Nanobody mutations against a GH18 domain-containing protein

The target was a GH18 domain-containing protein from Bacteroidota, possibly a single domain of it. The site comprised two loop stretches, neighboring helical surfaces and part of a strand.

Target sequence: MFPDTFIALNPDKDYKPTSADSVQLYVTQLPSKPYHEIGILYISTKTNRYDAGVVNQNLAILKKVAAKHGADAIIRLDVTDFNIKGVAVSWE

Starting nanobody (VHH), 126 residues: QVQLVESGGGLVQAGGSLRLSCAASGNIGSFNIWGWYRQTPGSQRELVATILRISGSSAGNTNYVDSVKGRFTISGDNAKNTVYLQMSSLKPEDTAVYYCNLNSFRDGGSDSEEYWGQGTQVTVSS

Here is the predicted structure of the unmutated complex.
């Protein structure tokens, strides 16, 4: 269902899942509170059309995957014609 | 709290040009997906063009529906929180109400906020 969208930075650690609806997104700034990076997020967007609907749908997928792996936020979010990338983080 | 204000619509002869503007009043987020849509009576709104803007960056990814490629150009002005649709080589089939759309993401937010303009009529006479 979901392509391989998560590369764990610490694969032996077990993180308690969070809620996708609560995952915060950061593009231009970093969070001001302490956090640690838990994984790299990636999804390909190279399909027929690129619009707000497609971006929102793919962001929802990334938030769901991030939350499954214990993320509180996605930082360094980078959106291009071809992909969306980011770093999943957990609050300390 | 964001309102989109569209301008630049009107009547134009086939083959002519028109520039639509859409300005956001209020504070928009750091990551914004702008779109122009158009609609004729009895039809659903059709995507025309999108531009992706990040606050503090001049780069923006654009996308167009096939029927307008090479004729329409979407662009933005970050200093004015404004996007434009430059329409050239206009055809009667481009006649529609054109709507501005904004999906705005704030650093630290969970979801986008979506805004629509009221629409501006474009009429292309033969």
């Amino acid at each position: 269902m979901f392509p391989d969208t998560f590369i764990a930075l610490n694969p032996d650690k077990d993180y308690k899942p969070t809620s996708a609806d609560s995952v915060q997104l950061y593009v231009t700034q970093l969070p001001s509170k302490p956090y640690h990076e838990i994984g790299i997020l990636y999804i390909s967007t190279k399909t027929n059309r690129y619009d707000a609907g497609v971006v929102n749908q793919n962001l929802a997928i990334l938030k769901k995957v991030a939350a499954k792996h214990g993320a509180d936020a996605i930082i360094r979010l980078d959106v291009t014609d071809f992909n969306i990338k980011g770093v999943a983080v957990s609050w300390e | 709290q964001v309102q989109l204000v569209e301008s630049g619509g009107g009547l134009v002869q086939a083959g002519g040009s028109l520039r639509l503007s859409c300005a956001a009043s209020g504070n928009i987020g750091s990551f914004n997906i702008w779109g122009w849509y158009r609609q004729t009576p009895g039809s659903q709104r059709e995507l025309v063009a999108t531009i992706l803007r990040i606050s503090g960056s001049s780069a923006g990814n654009t996308n167009y529906v096939d029927s307008v490629k090479g004729r329409f150009t979407i662009s933005g002005d970050n200093a004015k929180n404004t996007v434009y649709l430059q329409m050239s080589s206009l055809k009667p089939e481009d006649t529609a109400v054109y709507y501005c759309n904004l999906n705005s993401f704030r650093d630290g937010g969970s979801d986008s906020e979506e805004y629509w303009g009221q629409g501006t009529q474009v009429t292309v006479s033969s």

Structures and binding effects alike were predicted, and none was measured. Numbering is sequential along each chain, not by an antibody scheme. All mutations were in the nanobody, and each mutant was compared with the baseline, the best design up to that point.

1. Phe105Leu/Gly108Val was predicted to be severely damaging. In CDR3, Phe105 had rested against target Leu25 and Leu59, while Gly108 made a backbone-to-backbone hydrogen bond with Leu25. The mutant had no reliable binding pose, and the two mutations could not be judged separately here.

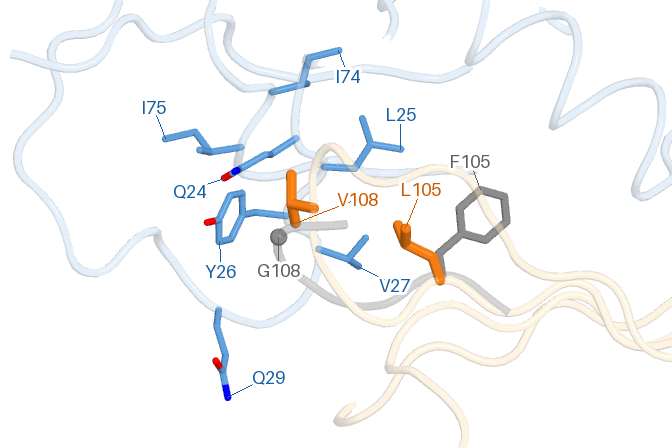
Phe105Leu/Gly108Val overlaid on the baseline pose, with old side chains gray, new ones orange and target residues, including Leu25 and Tyr26, blue. Each close-up shows one of several predicted models, with close polar atoms joined by dashes; the text follows the consensus of the predictions, so the two can differ.

2. Asp107Ser/Gly108Glu/Asp111Asn gave a large predicted loss. Asp107 had hydrogen-bonded to the target backbone at Val27, Thr28 and Gln29, and Asp111 had formed a salt bridge with target Lys63. Both carboxylates were removed along with the glycine, and no dependable pose emerged.

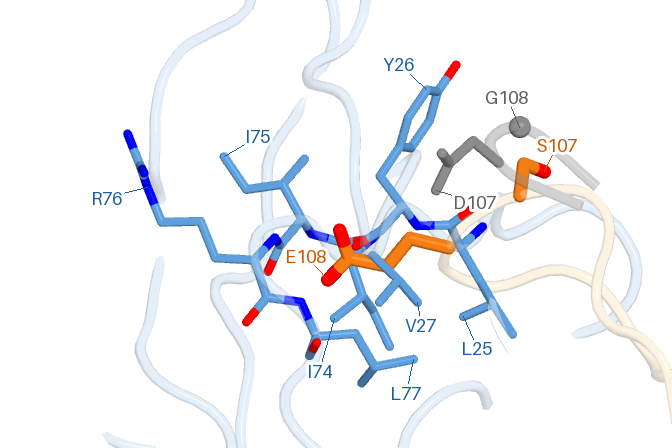
Asp107Ser and Gly108Glu overlaid on the baseline pose near target Leu25, Tyr26 and Val27.

3. Gly108Val was computed to be highly unfavorable. This mutation alone left the pose uncertain, so it could account for the loss in mutant 1. A branched side chain probably hindered the backbone conformation that paired with target Leu25.

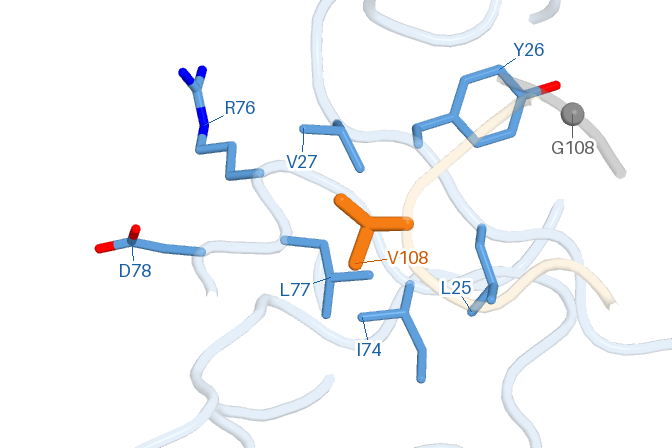
Gly108Val overlaid on the baseline pose near target Leu25, Tyr26 and Val27.

4. Phe105Trp/Ser110Val outperformed the baseline in silico and replaced it. Trp105 kept target Leu59 and exchanged Leu25 for Val55 and Asn56, its larger ring plausibly covering more of the helix. Val110 traded a hydrogen bond to the target's Asp21 backbone for packing on Ser22 and Gln24. Binder Asn103 lost its hydrogen bond to target Asn56. Neither mutation could be credited alone.

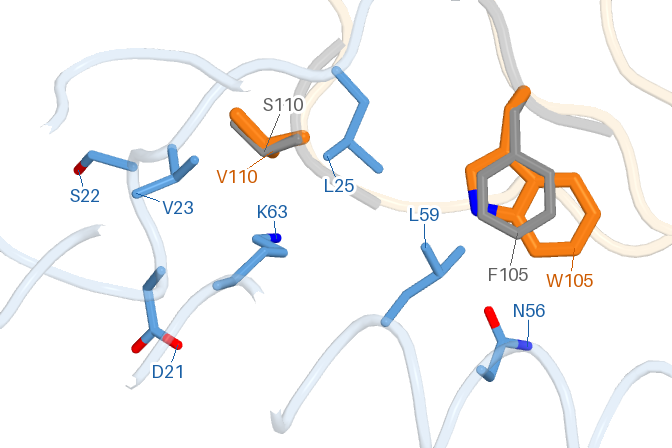
Phe105Trp/Ser110Val with target Asp21, Ser22, Leu25, Asn56 and Leu59.

5. Leu52Tyr/Asp107Ser underperformed badly in silico. Leu52 in CDR2 had lain against target Tyr50, and the mutant could not be placed with confidence. Serine, short and neutral, seemed unlikely to sustain the hydrogen bonds of Asp107, but the bulkier tyrosine may also have contributed.

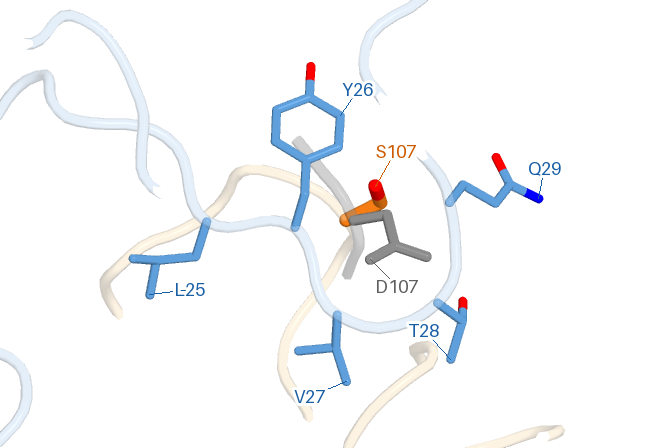
Asp107Ser overlaid on the baseline pose beside target Val27, Thr28 and Gln29.

6. Ile33Phe produced a steep predicted loss. Ile33 in CDR1 had packed against target Ala52 and Val55, whereas the mutant found no convincing pose. Space against this helix was probably too limited for an aromatic ring.

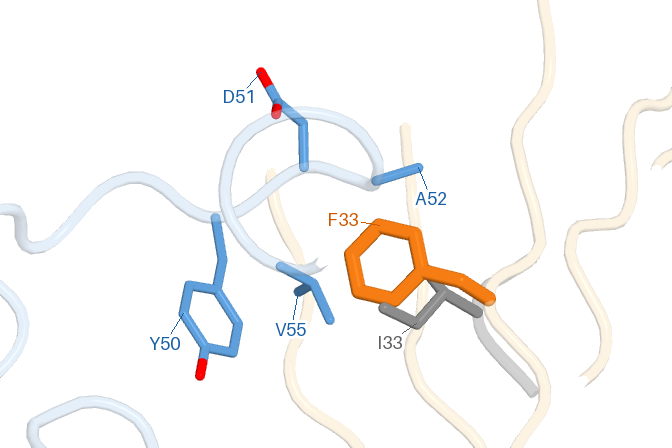
Ile33Phe with target Asp51, Ala52 and Val55.

7. Ser112Pro was predicted to be advantageous and was carried forward. Ser112 in CDR3 had hydrogen-bonded to target Asn56, which proline only grazed, and binder Leu52 lost contact with target Tyr50. The contacts did not explain the gain; proline may have stiffened the loop in a useful shape.

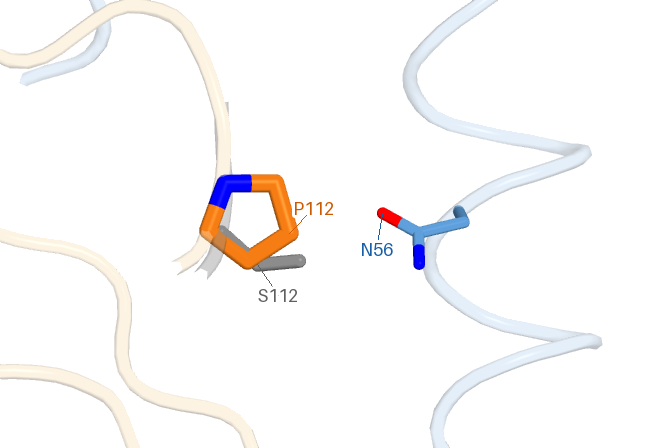
Ser112Pro beside target Asn56.

8. Phe31Ile/Ile54Thr was computed to be strongly unfavorable. In CDR1, Ile31 kept target Val27 and Val79 but exchanged Val55 for Leu77. In CDR2, Ile54 had brushed target Val27 and Thr28, while threonine made no lasting contact. Binder Ser30 and Asp107 both stopped packing on Thr28, suggesting a looser fit against that loop, though either mutation could have been responsible.

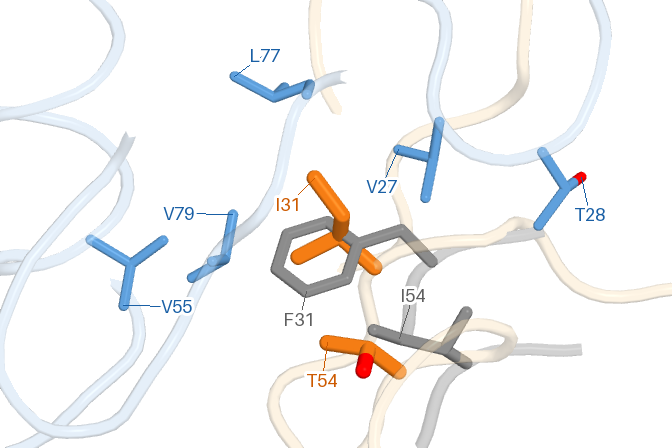
Phe31Ile/Ile54Thr with target Val27, Thr28, Val55, Leu77 and Val79.

9. Ile33Val/Asp107Glu/Val110Ser brought a predicted gain and became the baseline. Val33 retained the contacts with target Asp51, Ala52 and Val55. The longer Glu107 preserved the hydrogen bonds to the target's Val27–Gln29 backbone and added packing on Val27. Ser110 gave up packing on target Ser22 and Gln24 but hydrogen-bonded to the Asp21 and Val23 backbone and to Lys63. This comparison did not separate the three contributions.

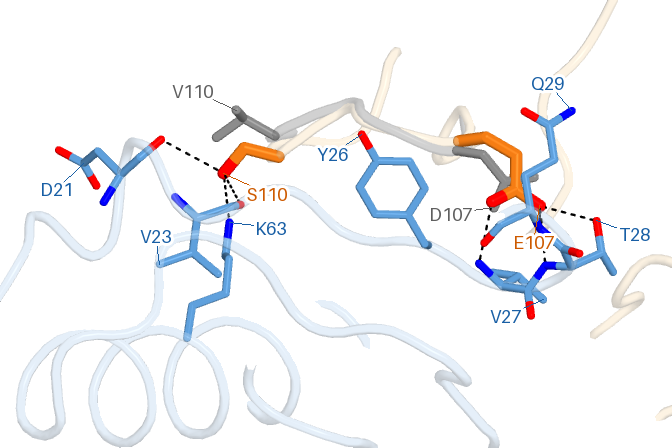
Asp107Glu and Val110Ser with target Asp21, Val23, Val27, Thr28, Gln29 and Lys63.

10. Glu107Asp was predicted to be very damaging. Aspartate kept the hydrogen bonds but no longer packed on target Val27 or Thr28. This reversion isolated the value of glutamate in this baseline: its extra methylene probably let the carboxylate reach the backbone while the chain lay snugly against the loop.

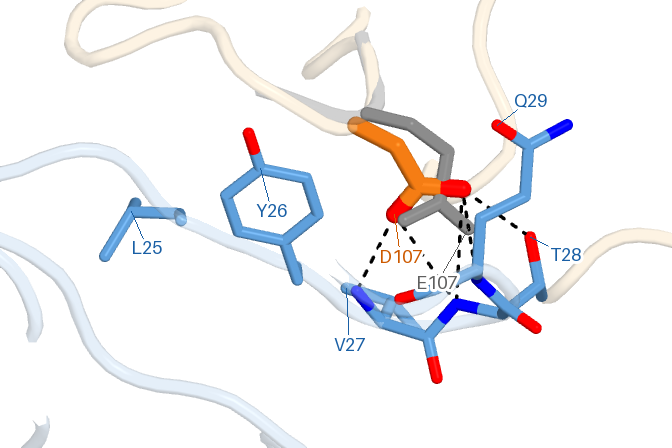
Glu107Asp with target Tyr26, Val27, Thr28 and Gln29.

11. Phe31Leu was computed to be favorable and was kept. Phenylalanine had touched target Val27, Val55, Leu59, Leu77 and Val79, whereas leucine touched only Val79. Contacts alone did not account for the gain. The ring may have crowded this hydrophobic patch, although the smaller isoleucine had not helped in the combination tested in mutant 8.

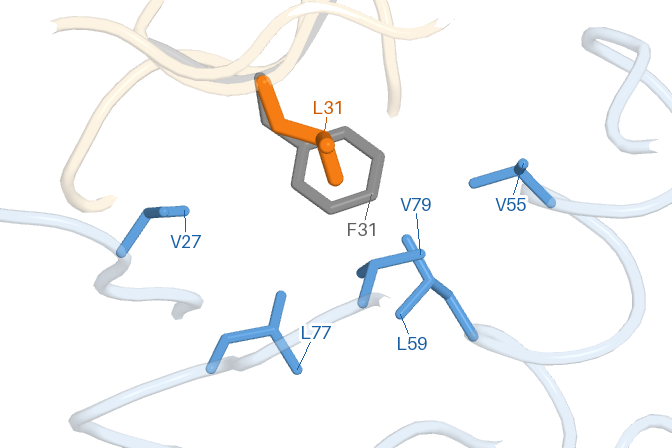
Phe31Leu with target Val27, Val55, Leu59, Leu77 and Val79.

12. Val33Met/Glu107Tyr fell far short of the baseline in silico. Val33 had fitted against target Asp51, Ala52 and Val55, and Glu107 had gripped the target's Val27–Gln29 backbone. No trustworthy pose remained. Both a longer side chain at the helix and removal of the carboxylate were plausible causes.

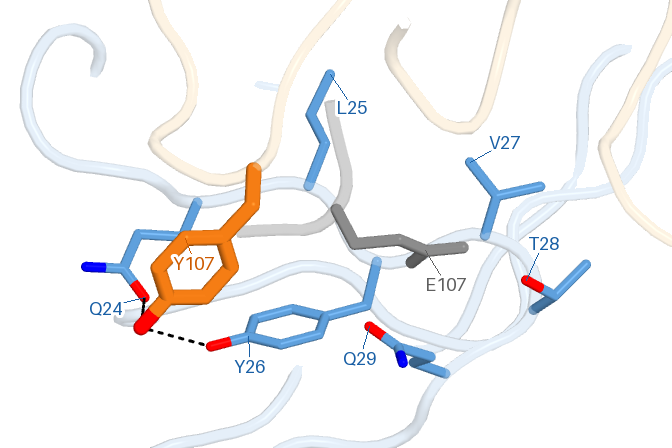
Glu107Tyr with target Tyr26, Val27, Thr28 and Gln29.

13. Gly108Asn led to a large predicted loss. Asparagine retained the backbone bond with target Leu25, added a hydrogen bond to Gln24 and packed on Tyr26, while binder Asn63 lost its hydrogen bond to target Arg49. The added contacts did not compensate, perhaps because the loop needed the conformational freedom of glycine.

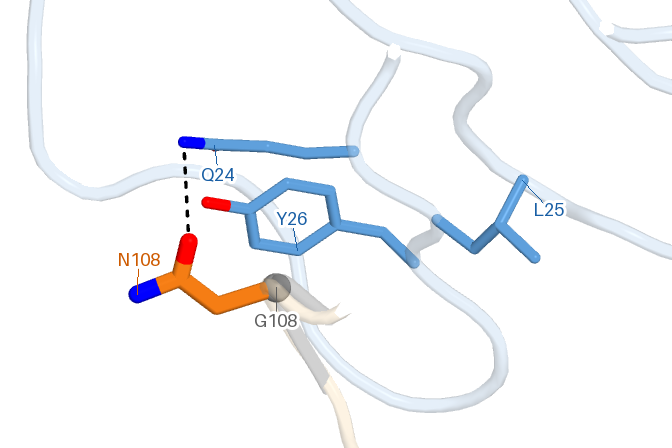
Gly108Asn with target Gln24, Leu25 and Tyr26.

14. Leu31Phe/Trp105Phe markedly underperformed in silico. Phe31 regained target Val27 and Val55, but Phe105 lacked tryptophan's contact with target Asn56. Binder Pro112 also lost Asn56, and binder Ser30 lost Val27. The result agreed with the earlier preference for Leu31 and was consistent with a benefit from Trp105, without isolating it.

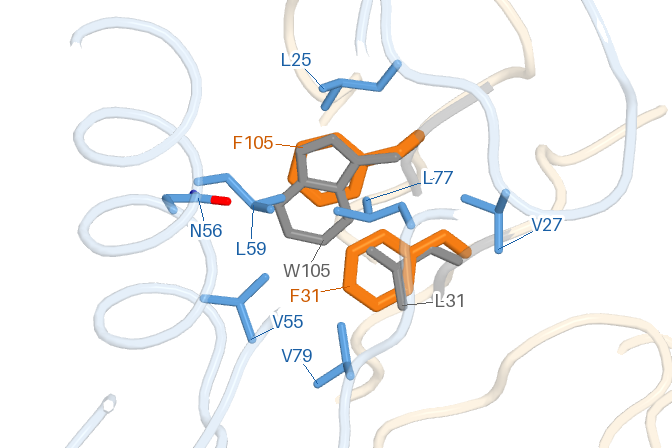
Leu31Phe/Trp105Phe with target Val27, Val55, Asn56, Leu59 and Val79.

15. Gly108Ser was computed to be unfavorable. Serine maintained the backbone bond with target Leu25 and added packing on Tyr26. The penalty was milder than with valine or asparagine, suggesting that even a small side chain strained the loop and that larger ones cost more.

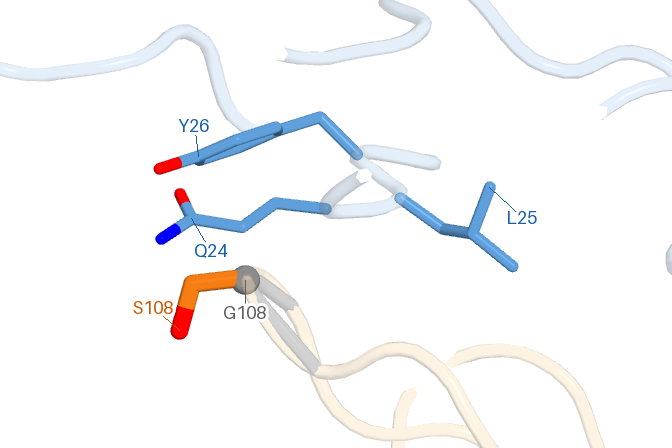
Gly108Ser with target Gln24, Leu25 and Tyr26.

16. Ser30Arg/Gly108Asn was predicted to be heavily damaging. Arg30 in CDR1 touched target Val27, as serine had, and Asn108 again kept the bond to Leu25 and leaned on Tyr26. Since Gly108Asn alone had caused a large loss, little could be concluded about arginine except that it offered no rescue.

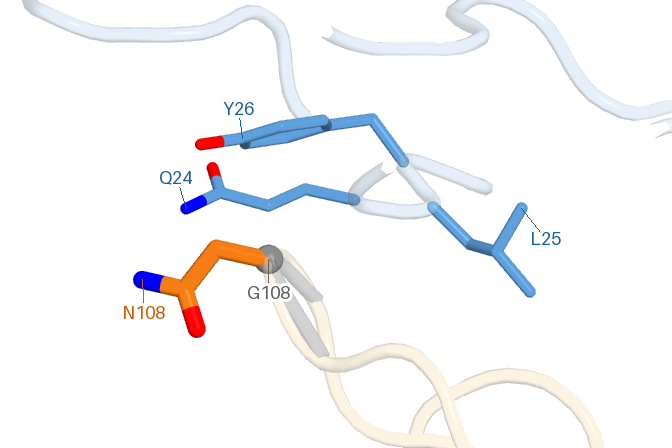
Gly108Asn with target Gln24, Leu25 and Tyr26.

17. Ser110Thr was predicted to be tolerated, with essentially no change, and the baseline kept serine. Threonine lost the hydrogen bonds to the target's Asp21 and Val23 backbone and the side-chain bond to Lys63, but kept its own backbone bond to Lys63. New packing on target Ser22 and Gln24, like that of valine earlier, apparently offset these losses.

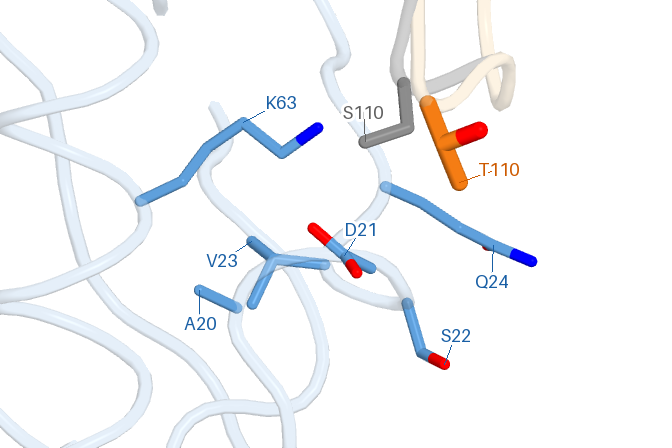
Ser110Thr with target Asp21, Ser22, Val23, Gln24 and Lys63.

18. Glu107Tyr resulted in a major predicted loss. Tyrosine still packed on target Tyr26 and Gln29, but a bond to the target's Leu30 backbone replaced the hydrogen-bond network at Val27–Gln29. Binder Thr50 also lost its bond to the backbone of target Tyr50. A bulky, neutral phenol seemed a poor substitute for a carboxylate accepting bonds from successive backbone amides.

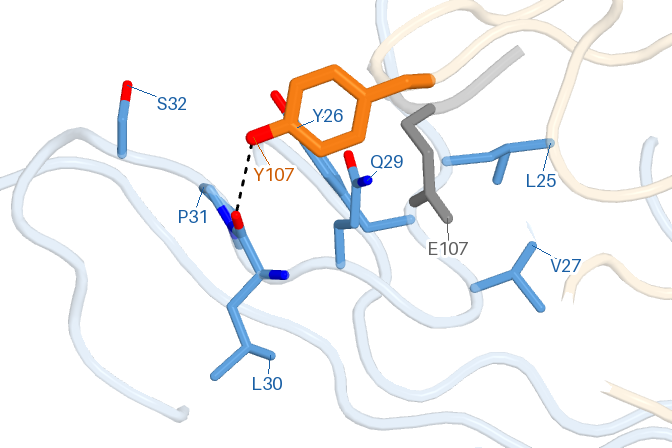
Glu107Tyr with target Tyr26, Val27, Gln29 and Leu30.

The best design overall was mutant 11, which carried Phe31Leu/Ile33Val/Phe105Trp/Asp107Glu/Ser112Pro relative to the start. It far outperformed the starting nanobody in silico, and its interface was predicted with confidence.

Final sequence: QVQLVESGGGLVQAGGSLRLSCAASGNIGSLNVWGWYRQTPGSQRELVATILRISGSSAGNTNYVDSVKGRFTISGDNAKNTVYLQMSSLKPEDTAVYYCNLNSWREGGSDPEEYWGQGTQVTVSS

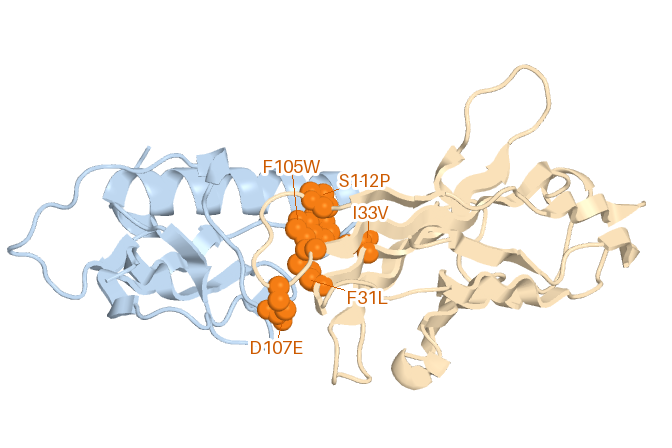
The final complex, with the target pale blue, the nanobody pale orange and side chains that differ from the start as orange spheres.

The predictions favored a CDR3 that bound the backbone of the target's Leu25–Gln29 loop, with glutamate at binder position 107 and glycine at 108. Trp105 covered target Val55, Asn56 and Leu59, although its benefit was never isolated. Proline was preferred to serine at 112, and either serine or threonine suited 110. In CDR1, the predictions favored modest aliphatic side chains: Leu31 against target Val79, and valine or isoleucine at 33 against Ala52 and Val55. The binder's Asp111 salt bridge to target Lys63 and the hydrogen bonds from binder Thr50, Asn61 and Asn63 to the target's Asn48–Tyr50 loop completed the main contacts, but were not tested individually.

The changes to avoid, by these predictions, were any replacement of Gly108, aspartate or tyrosine in place of Glu107, and phenylalanine at 31 or 33. Extra contacts did not reliably bring a predicted gain, and a side chain's fit appeared to matter more than how much of the target it touched.